The target was a nucleotidyltransferase domain-containing protein from Ammonifex.

Target sequence: MRVAWKEDKRRKRLLLKELKRIISFCPRLKFKKLYVFGSLVRDEVTAGSDLDLLAVQETELPWLERLEVFFREVQPRVAIDILIYTPEELAELASSRDFVRRILEEGRLVYEEKPEGRS

Starting minibinder: QEDEIRRLINELLQFLFSEEGRKNRRPAREFLRELKDLIREFEDDGDGDLARFLRRLRELYRRYFARFEQQQ

Predicted complex (target, then binder):
């Protein structure tokens, strides 16, 4: 059994644990949706793998301030690569950028805001 | 280039709010201010030169991490 095998499996568990923790922050951060993508979704996690996330947030904050709030509040325990878009920004980017379109196609929705009661 | 900018900013912000970044609050706050100023200048100038912005961002990254390497 190779040592790299044990480290890859341990990394996957750390990424999954951290993902669950981050999901618990989504209501407070007012995320509408959270997608995971990349190696975790492809089951290709290695010891150097990041947690790759795309969040949808209704906000008036500039993009940098969205990230600042996220890192300040969450203080992730693994390396994170996160994108935070408004619904309008995401719609535009999905139509114009192959990278964003592939995230939505390949990624897995792991959090979605519950609809409030409506009449 | 957009991917590299995103990853650099993610890495910088994550380090800033980590335990190690918190041990060095004054340099970390100074760095955040400089980062915000750099982004504001890029947006305000309107020339939209992404390569120039990336060069300046890399320089800021190097200066910030050099500061922490010296303290080890």
């Amino acid at each position: 059994m190779r040592v790299a095998w044990k480290e890859d499996k341990r990394r996957k568990r750390l990424l999954l644990k951290e993902l669950k923790r981050i999901i618990s922050f989504c209501p407070r951060l007012k995320f509408k949706k959270l997608y995971v993508f990349g190696s975790l979704v492809r089951d290709e996690v290695t010891a150097g793998s990041d947690l790759d996330l795309l969040a949808v947030q209704e906000t008036e904050l500039p993009w940098l301030e969205r990230l600042e709030v996220f890192f300040r509040e969450v203080q992730p325990r693994v390396a994170i690569d996160i994108l935070i878009y408004t619904p309008e920004e995401l719609a535009e980017l999905a139509s114009s950028r192959d990278f964003v379109r592939r995230i939505l196609e390949e990624g897995r929705l792991v959090y979605e805001e519950k609809p409030e009661g409506r009449s | 280039q957009e991917d590299e900018i995103r990853r650099l900013i993610n890495e910088l912000l994550q380090f800033l709010f980590s335990e190690e970044g918190r041990k060095n609050r004054r340099p970390a706050r100074e760095f955040l201010r400089e980062l915000k100023d750099l982004i504001r200048e890029f947006e305000d100038d309107g020339d939209g030169d992404l390569a120039r912005f990336l060069r300046r961002l890399r320089e800021l990254y190097r200066r910030y991490f050099a500061r922490f390497e010296q303290q080890q």

Nothing here rests on binding measurements: every structure and outcome was computed.

The first mutant changed binder asparagine 10 to lysine and leucine 35 to lysine. It was a much poorer predicted binder than the starting design, with no reliable placement on the target. Asn10 had lain against the target's Phe71 and hydrogen-bonded to its Ile82 backbone, while Leu35 had touched target Leu64. Charged side chains probably suited these greasy neighbors badly.

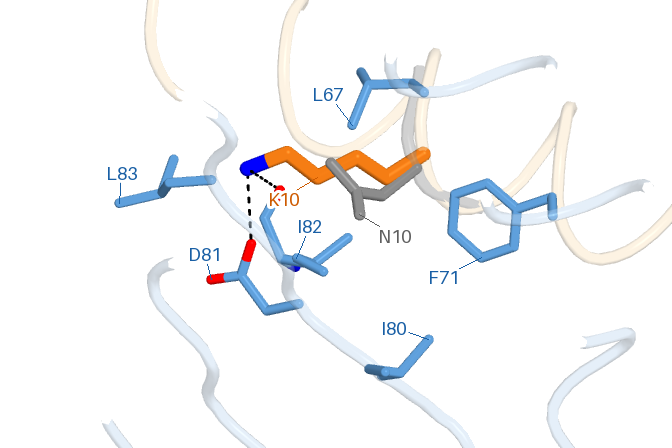
Binder asparagine 10 to lysine near target Phe71 and Ile82, with the old side chain gray, the new one orange and target residues blue. Only one of the repeated predictions is pictured each time, with dashes for its possible hydrogen bonds; the description keeps to bonds found in a majority of the models.

Changing glutamine 14 to histidine and tyrosine 61 to phenylalanine left predicted binding about the same, so the starting design remained the current lead. Gln14 had hydrogen-bonded to the target backbone at Val78 and Ile80. Histidine bonded to the backbone of nearby Pro76 instead and still touched Phe71, perhaps a fair exchange. Binder position 61 made no lasting target contact either way.

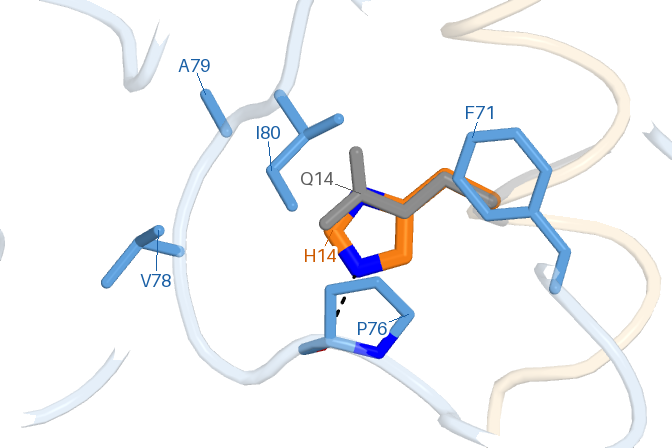
Glutamine 14 to histidine, beside target Phe71, Pro76, Val78 and Ile80.

With glutamate 2 to glycine, arginine 6 to glycine and leucine 13 to glutamate, the modelled interaction got far weaker and the binder's position became uncertain. The glycines removed salt bridges to target Arg97 and Asp81 and may have loosened the first helix. Glutamate put a charge where Leu13 had nestled against target Leu67 and Phe71.

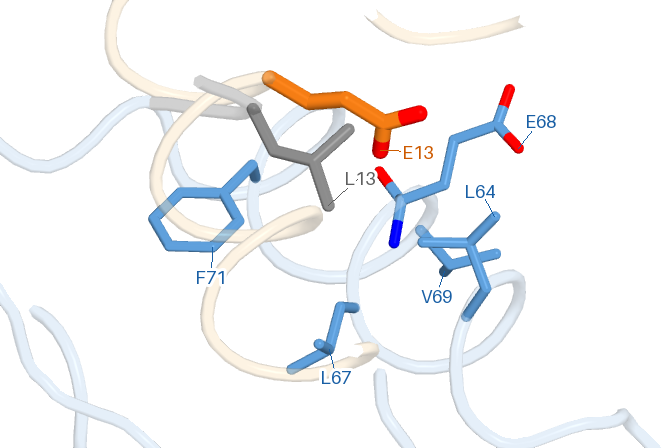
Leucine 13 to glutamate, overlaid on the earlier design's pose near target Leu67 and Phe71.

Arginine 6 to asparagine, arginine 7 to methionine and leucine 13 to alanine were together predicted to destabilize the complex greatly, leaving no trustworthy pose. Both arginines had paired with target Asp81, and neither replacement carried a charge. Alanine was also probably too short to cover target Leu67 and Phe71.

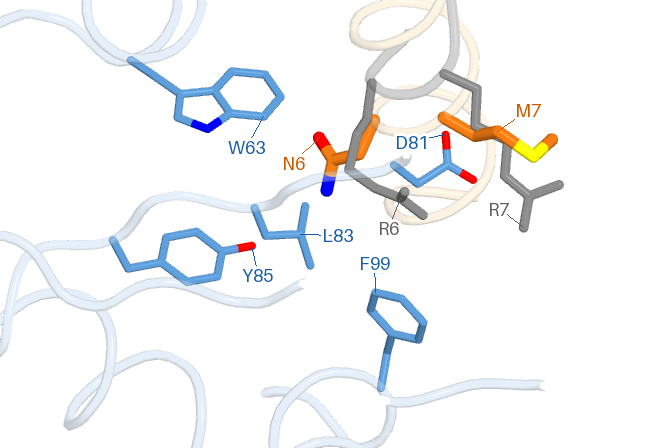
Arginine 6 to asparagine and arginine 7 to methionine, near target Asp81, Leu83 and Phe99.

The next mutant combined phenylalanine 17 to leucine, arginine 22 to proline and isoleucine 39 to proline. It was a poorer predicted binder, again without a dependable pose. Phe17 had rested on target Glu68, Phe71 and Arg72, Arg22 had hydrogen-bonded to Gln75, and Ile39 had touched Trp63 and Leu64. Both prolines fell in helices, which they may have disrupted.

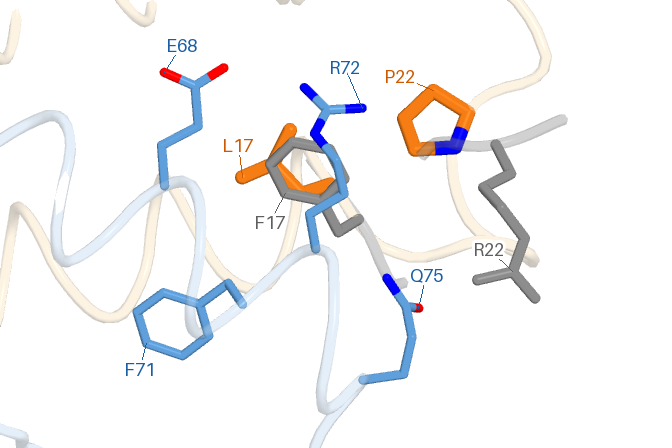
Phenylalanine 17 to leucine and arginine 22 to proline, near target Glu68, Phe71, Arg72 and Gln75.

Arginine 7 to lysine, phenylalanine 17 to tyrosine and glutamate 43 to glutamine made the modelled interaction stronger, and this mutant became the current lead. Tyr17 kept the old ring's contacts and added a hydrogen bond to target Glu68, a plausible source of the gain. Lys7 only grazed target Asp81, so the salt bridge from this position seemed dispensable. Position 43 brushed target Trp63 before and after.

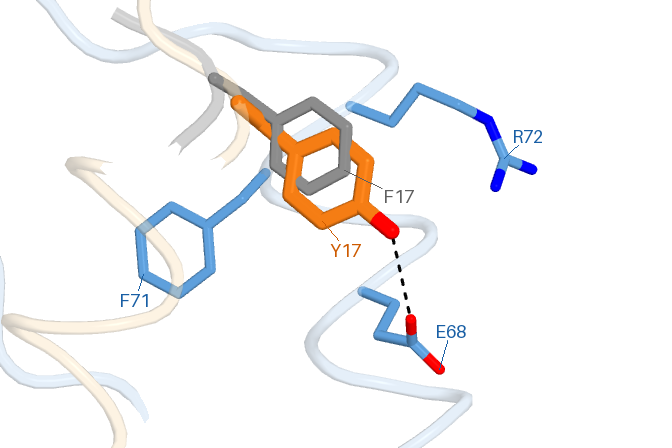
Phenylalanine 17 to tyrosine, beside target Glu68, Phe71 and Arg72.

Glutamate 2 to arginine, leucine 32 to tyrosine and isoleucine 39 to valine were predicted to stabilize the complex further, and all three were carried forward. Tyr32 reached target Leu64 as well as Glu68, and Val39 still touched Trp63 and Leu64. Binder Arg6 also settled against target Asp81. The added packing may have outweighed two apparent costs: Arg2 lay against the like-charged target Arg97, and binder Lys36 lost its salt bridge to Glu68.

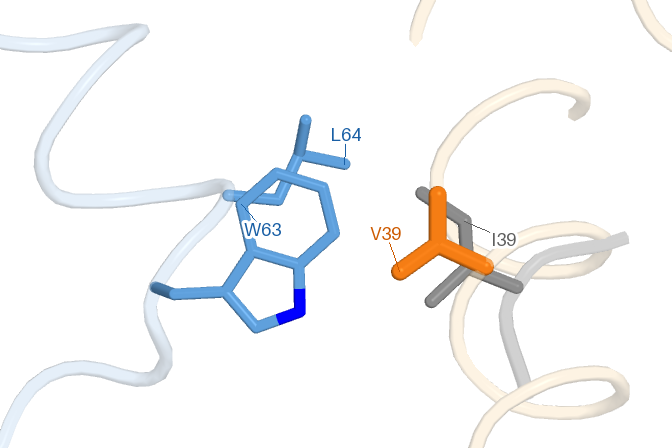
Isoleucine 39 to valine, beside target Trp63 and Leu64.

Changing glutamine 14 to leucine and glutamine 43 to methionine gave a poorer predicted binder than the current lead. Gln14 had by now been hydrogen-bonding to the target backbone at Pro76, Val78 and Ile80. Leucine touched Phe71 and Pro76 but had no polar group for those bonds, a likely cost. Met43 made less contact with target Trp63 than glutamine had.

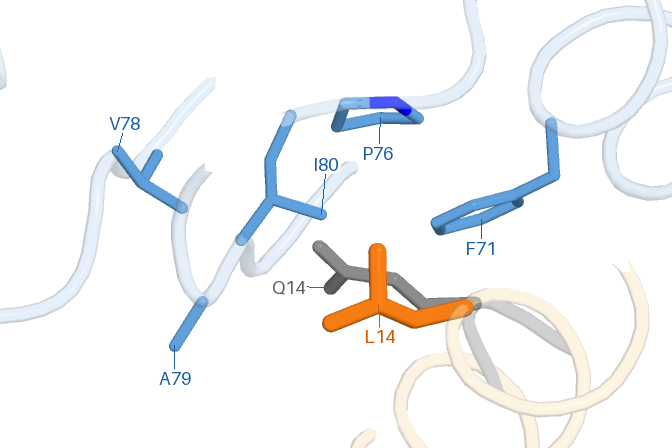
Glutamine 14 to leucine, near target Phe71, Pro76, Val78 and Ile80.

After leucine 13 to isoleucine, arginine 22 to glutamine and glutamine 43 to phenylalanine, the modelled interaction was much weaker. Ile13 added target Leu64 to its contacts and Phe43 stayed on Trp63, but Gln22 lost the bond to Gln75, which the binder's Tyr17 backbone picked up. Binder Arg6 lost packing against target Asp81 and Phe99, and Gln14 lost its Pro76 bond. Isoleucine's branching close to the backbone may have nudged the helix.

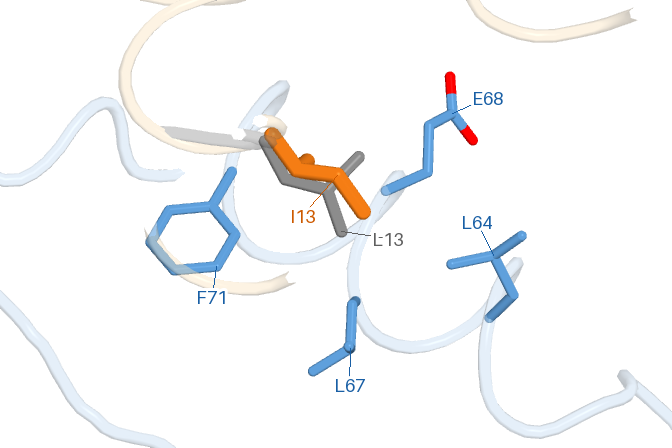
Leucine 13 to isoleucine, among target Leu64, Leu67, Glu68 and Phe71.

A mutant with arginine 6 to valine, leucine 13 to phenylalanine and tyrosine 32 to arginine was predicted to destabilize the complex. Val6 touched target Trp63 and Leu83 but gave up Asp81 and Phe99, while Phe13 spread onto Glu68. Binder positions 32 and 35 both lost target Leu64. A new contact there from binder Ile9 and the restored Lys36 salt bridge apparently did not compensate.

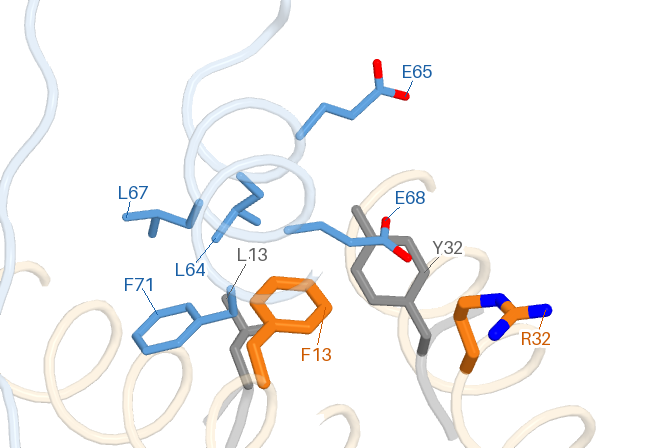
Leucine 13 to phenylalanine and tyrosine 32 to arginine, near target Leu64, Leu67, Glu68 and Phe71.

Leucine 13 to lysine with tyrosine 32 to phenylalanine produced a far poorer predicted binder that could not be placed with confidence. Phenylalanine preserved the ring at position 32, so the likelier problem was a charge facing the target's hydrophobic Leu67 and Phe71.

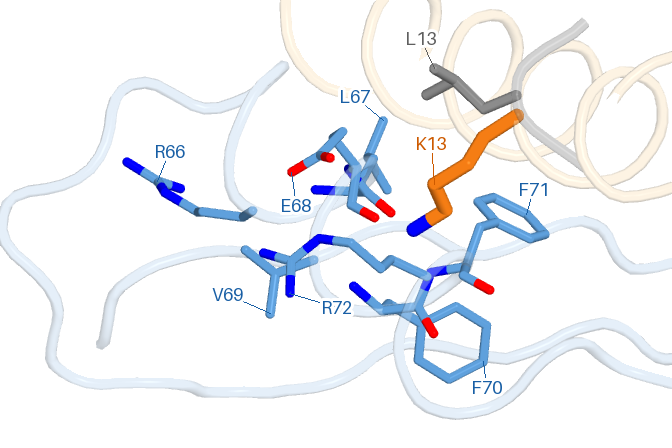
Leucine 13 to lysine, overlaid on the earlier design's pose near target Leu67 and Phe71.

The modelled interaction got much weaker with arginine 2 to glutamate, glutamine 14 to tryptophan and tyrosine 17 to glutamate. Glu2 regained its salt bridge to target Arg97. Trp14 lay broadly across the target's loop but kept only the Pro76 hydrogen bond. Glu17 replaced a hydrogen bond to target Glu68 with a like charge beside it, which was probably costly.

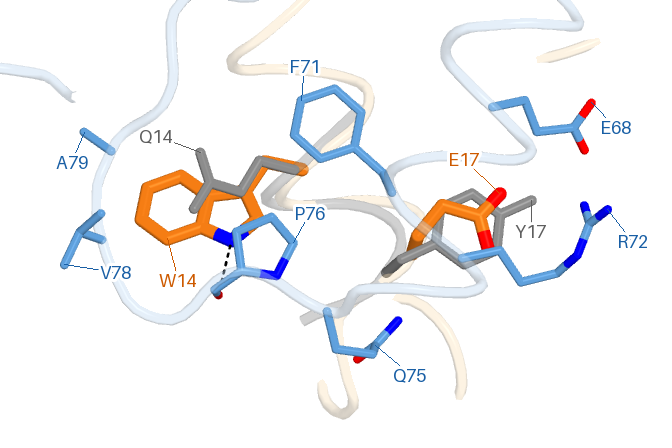
Glutamine 14 to tryptophan and tyrosine 17 to glutamate, near target Glu68, Phe71, Arg72 and Pro76.

Lysine 7 to arginine, tyrosine 32 to phenylalanine and aspartate 44 to alanine yielded a poorer predicted binder. Arg7 gained a salt bridge to target Asp50 and leaned on Asp81, Phe32 kept Leu64 and Glu68, and position 44 stayed clear of the target. These contacts did not explain the decline.

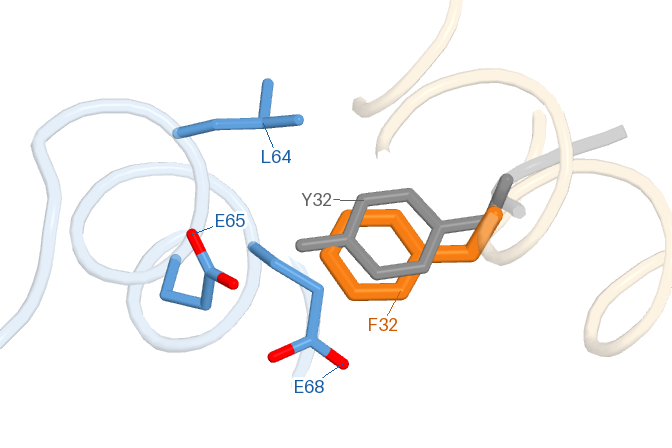
Tyrosine 32 to phenylalanine, near target Leu64, Glu65 and Glu68.

Glutamine 14 to asparagine and tyrosine 17 to histidine were predicted to destabilize the complex severely, and no convincing pose emerged. Both changes shortened polar side chains. Asparagine may have fallen short of the target's loop backbone, and histidine may have been too small to span Glu68, Phe71 and Arg72.

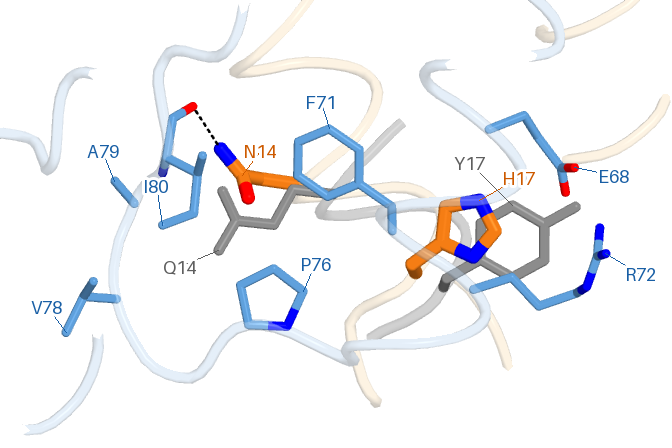
Glutamine 14 to asparagine and tyrosine 17 to histidine, near target Glu68, Phe71, Arg72, Val78 and Ile80.

With asparagine 10 to tyrosine, arginine 22 to tyrosine and valine 39 to aspartate, the modelled interaction weakened sharply. Tyr10 kept the bond to the target's Ile82 backbone and added one to Asp81. However, Tyr22 lost target Gln75, Asp39 lost Trp63 and brought a charge against Leu64, and binder Arg2 and Arg6 both lost packing. These losses probably outweighed the tyrosine's extra contacts.

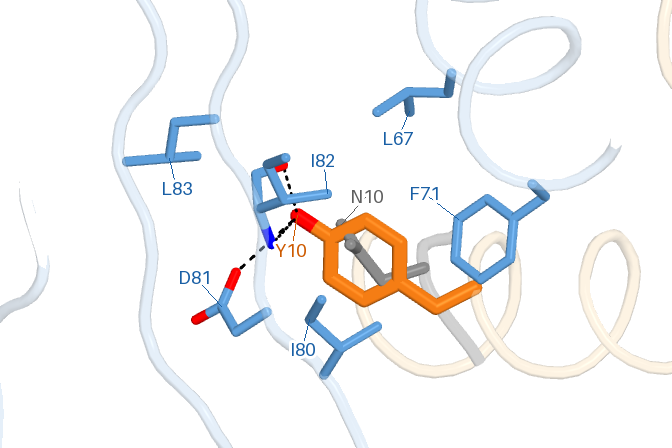
Asparagine 10 to tyrosine, near target Leu67, Phe71, Asp81 and Ile82.

Isoleucine 9 to valine and proline 27 to leucine made a much better predicted binder, which became the current lead. Val9 touched target Trp63 just as isoleucine had, and position 27 made no sustained target contact, so the contacts offered no explanation. Removing a proline may have steadied the binder's third helix, but neither change was tested alone.

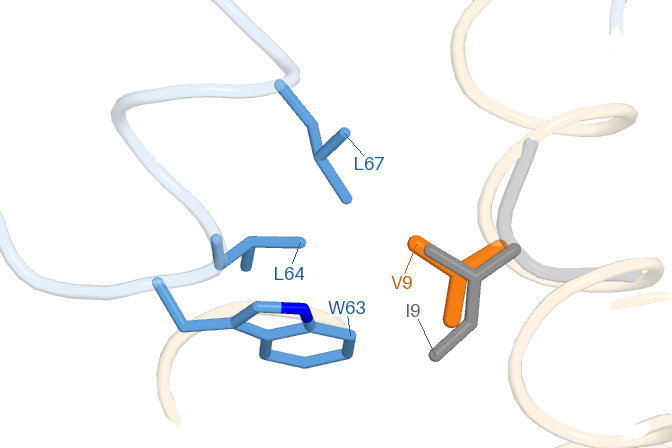
Isoleucine 9 to valine, near target Trp63, Leu64 and Leu67.

That mutant was the best overall, with a confidently modelled interface and far stronger predicted binding than the start. It carried Arg2, Lys7, Val9, Tyr17, Leu27, Tyr32, Val39 and Gln43.

Final sequence: QRDEIRKLVNELLQFLYSEEGRKNRRLAREFYRELKDLVREFQDDGDGDLARFLRRLRELYRRYFARFEQQQ

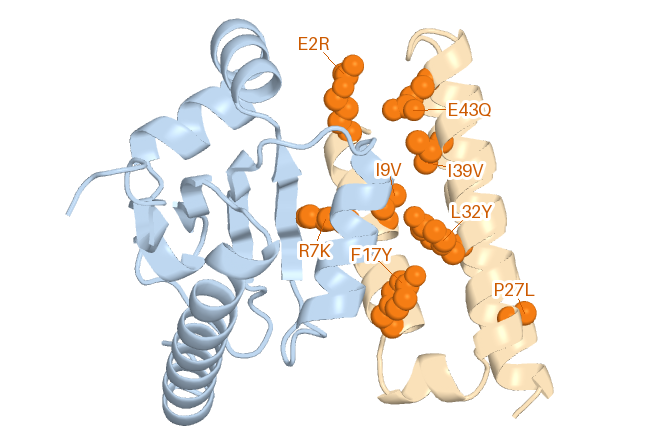
The whole final complex, with the target pale blue, the binder pale orange and side chains that differ from the start as orange spheres.

Because changes always came in groups, the lessons for single positions are inferences. The predictions favored covering the target's Trp63, Leu64, Leu67 and Phe71 with modest hydrophobic side chains: leucine at binder positions 13 and 35, and valine at 9 and 39. Around that patch, they favored tyrosines at binder positions 17 and 32 against target Glu68, with the first donating a hydrogen bond. They also favored binder Asn10 and Gln14 bonding to the target's backbone, though histidine seemed tolerable at 14, along with Arg6 pairing with target Asp81 and Arg22 reaching target Gln75.

The predictions disfavored mutants that replaced binder Leu13, put charges on the hydrophobic patch, set an acid beside target Glu68, or introduced proline or glycine into the helices. Extra contacts and salt bridges alone did not guarantee a better predicted binder.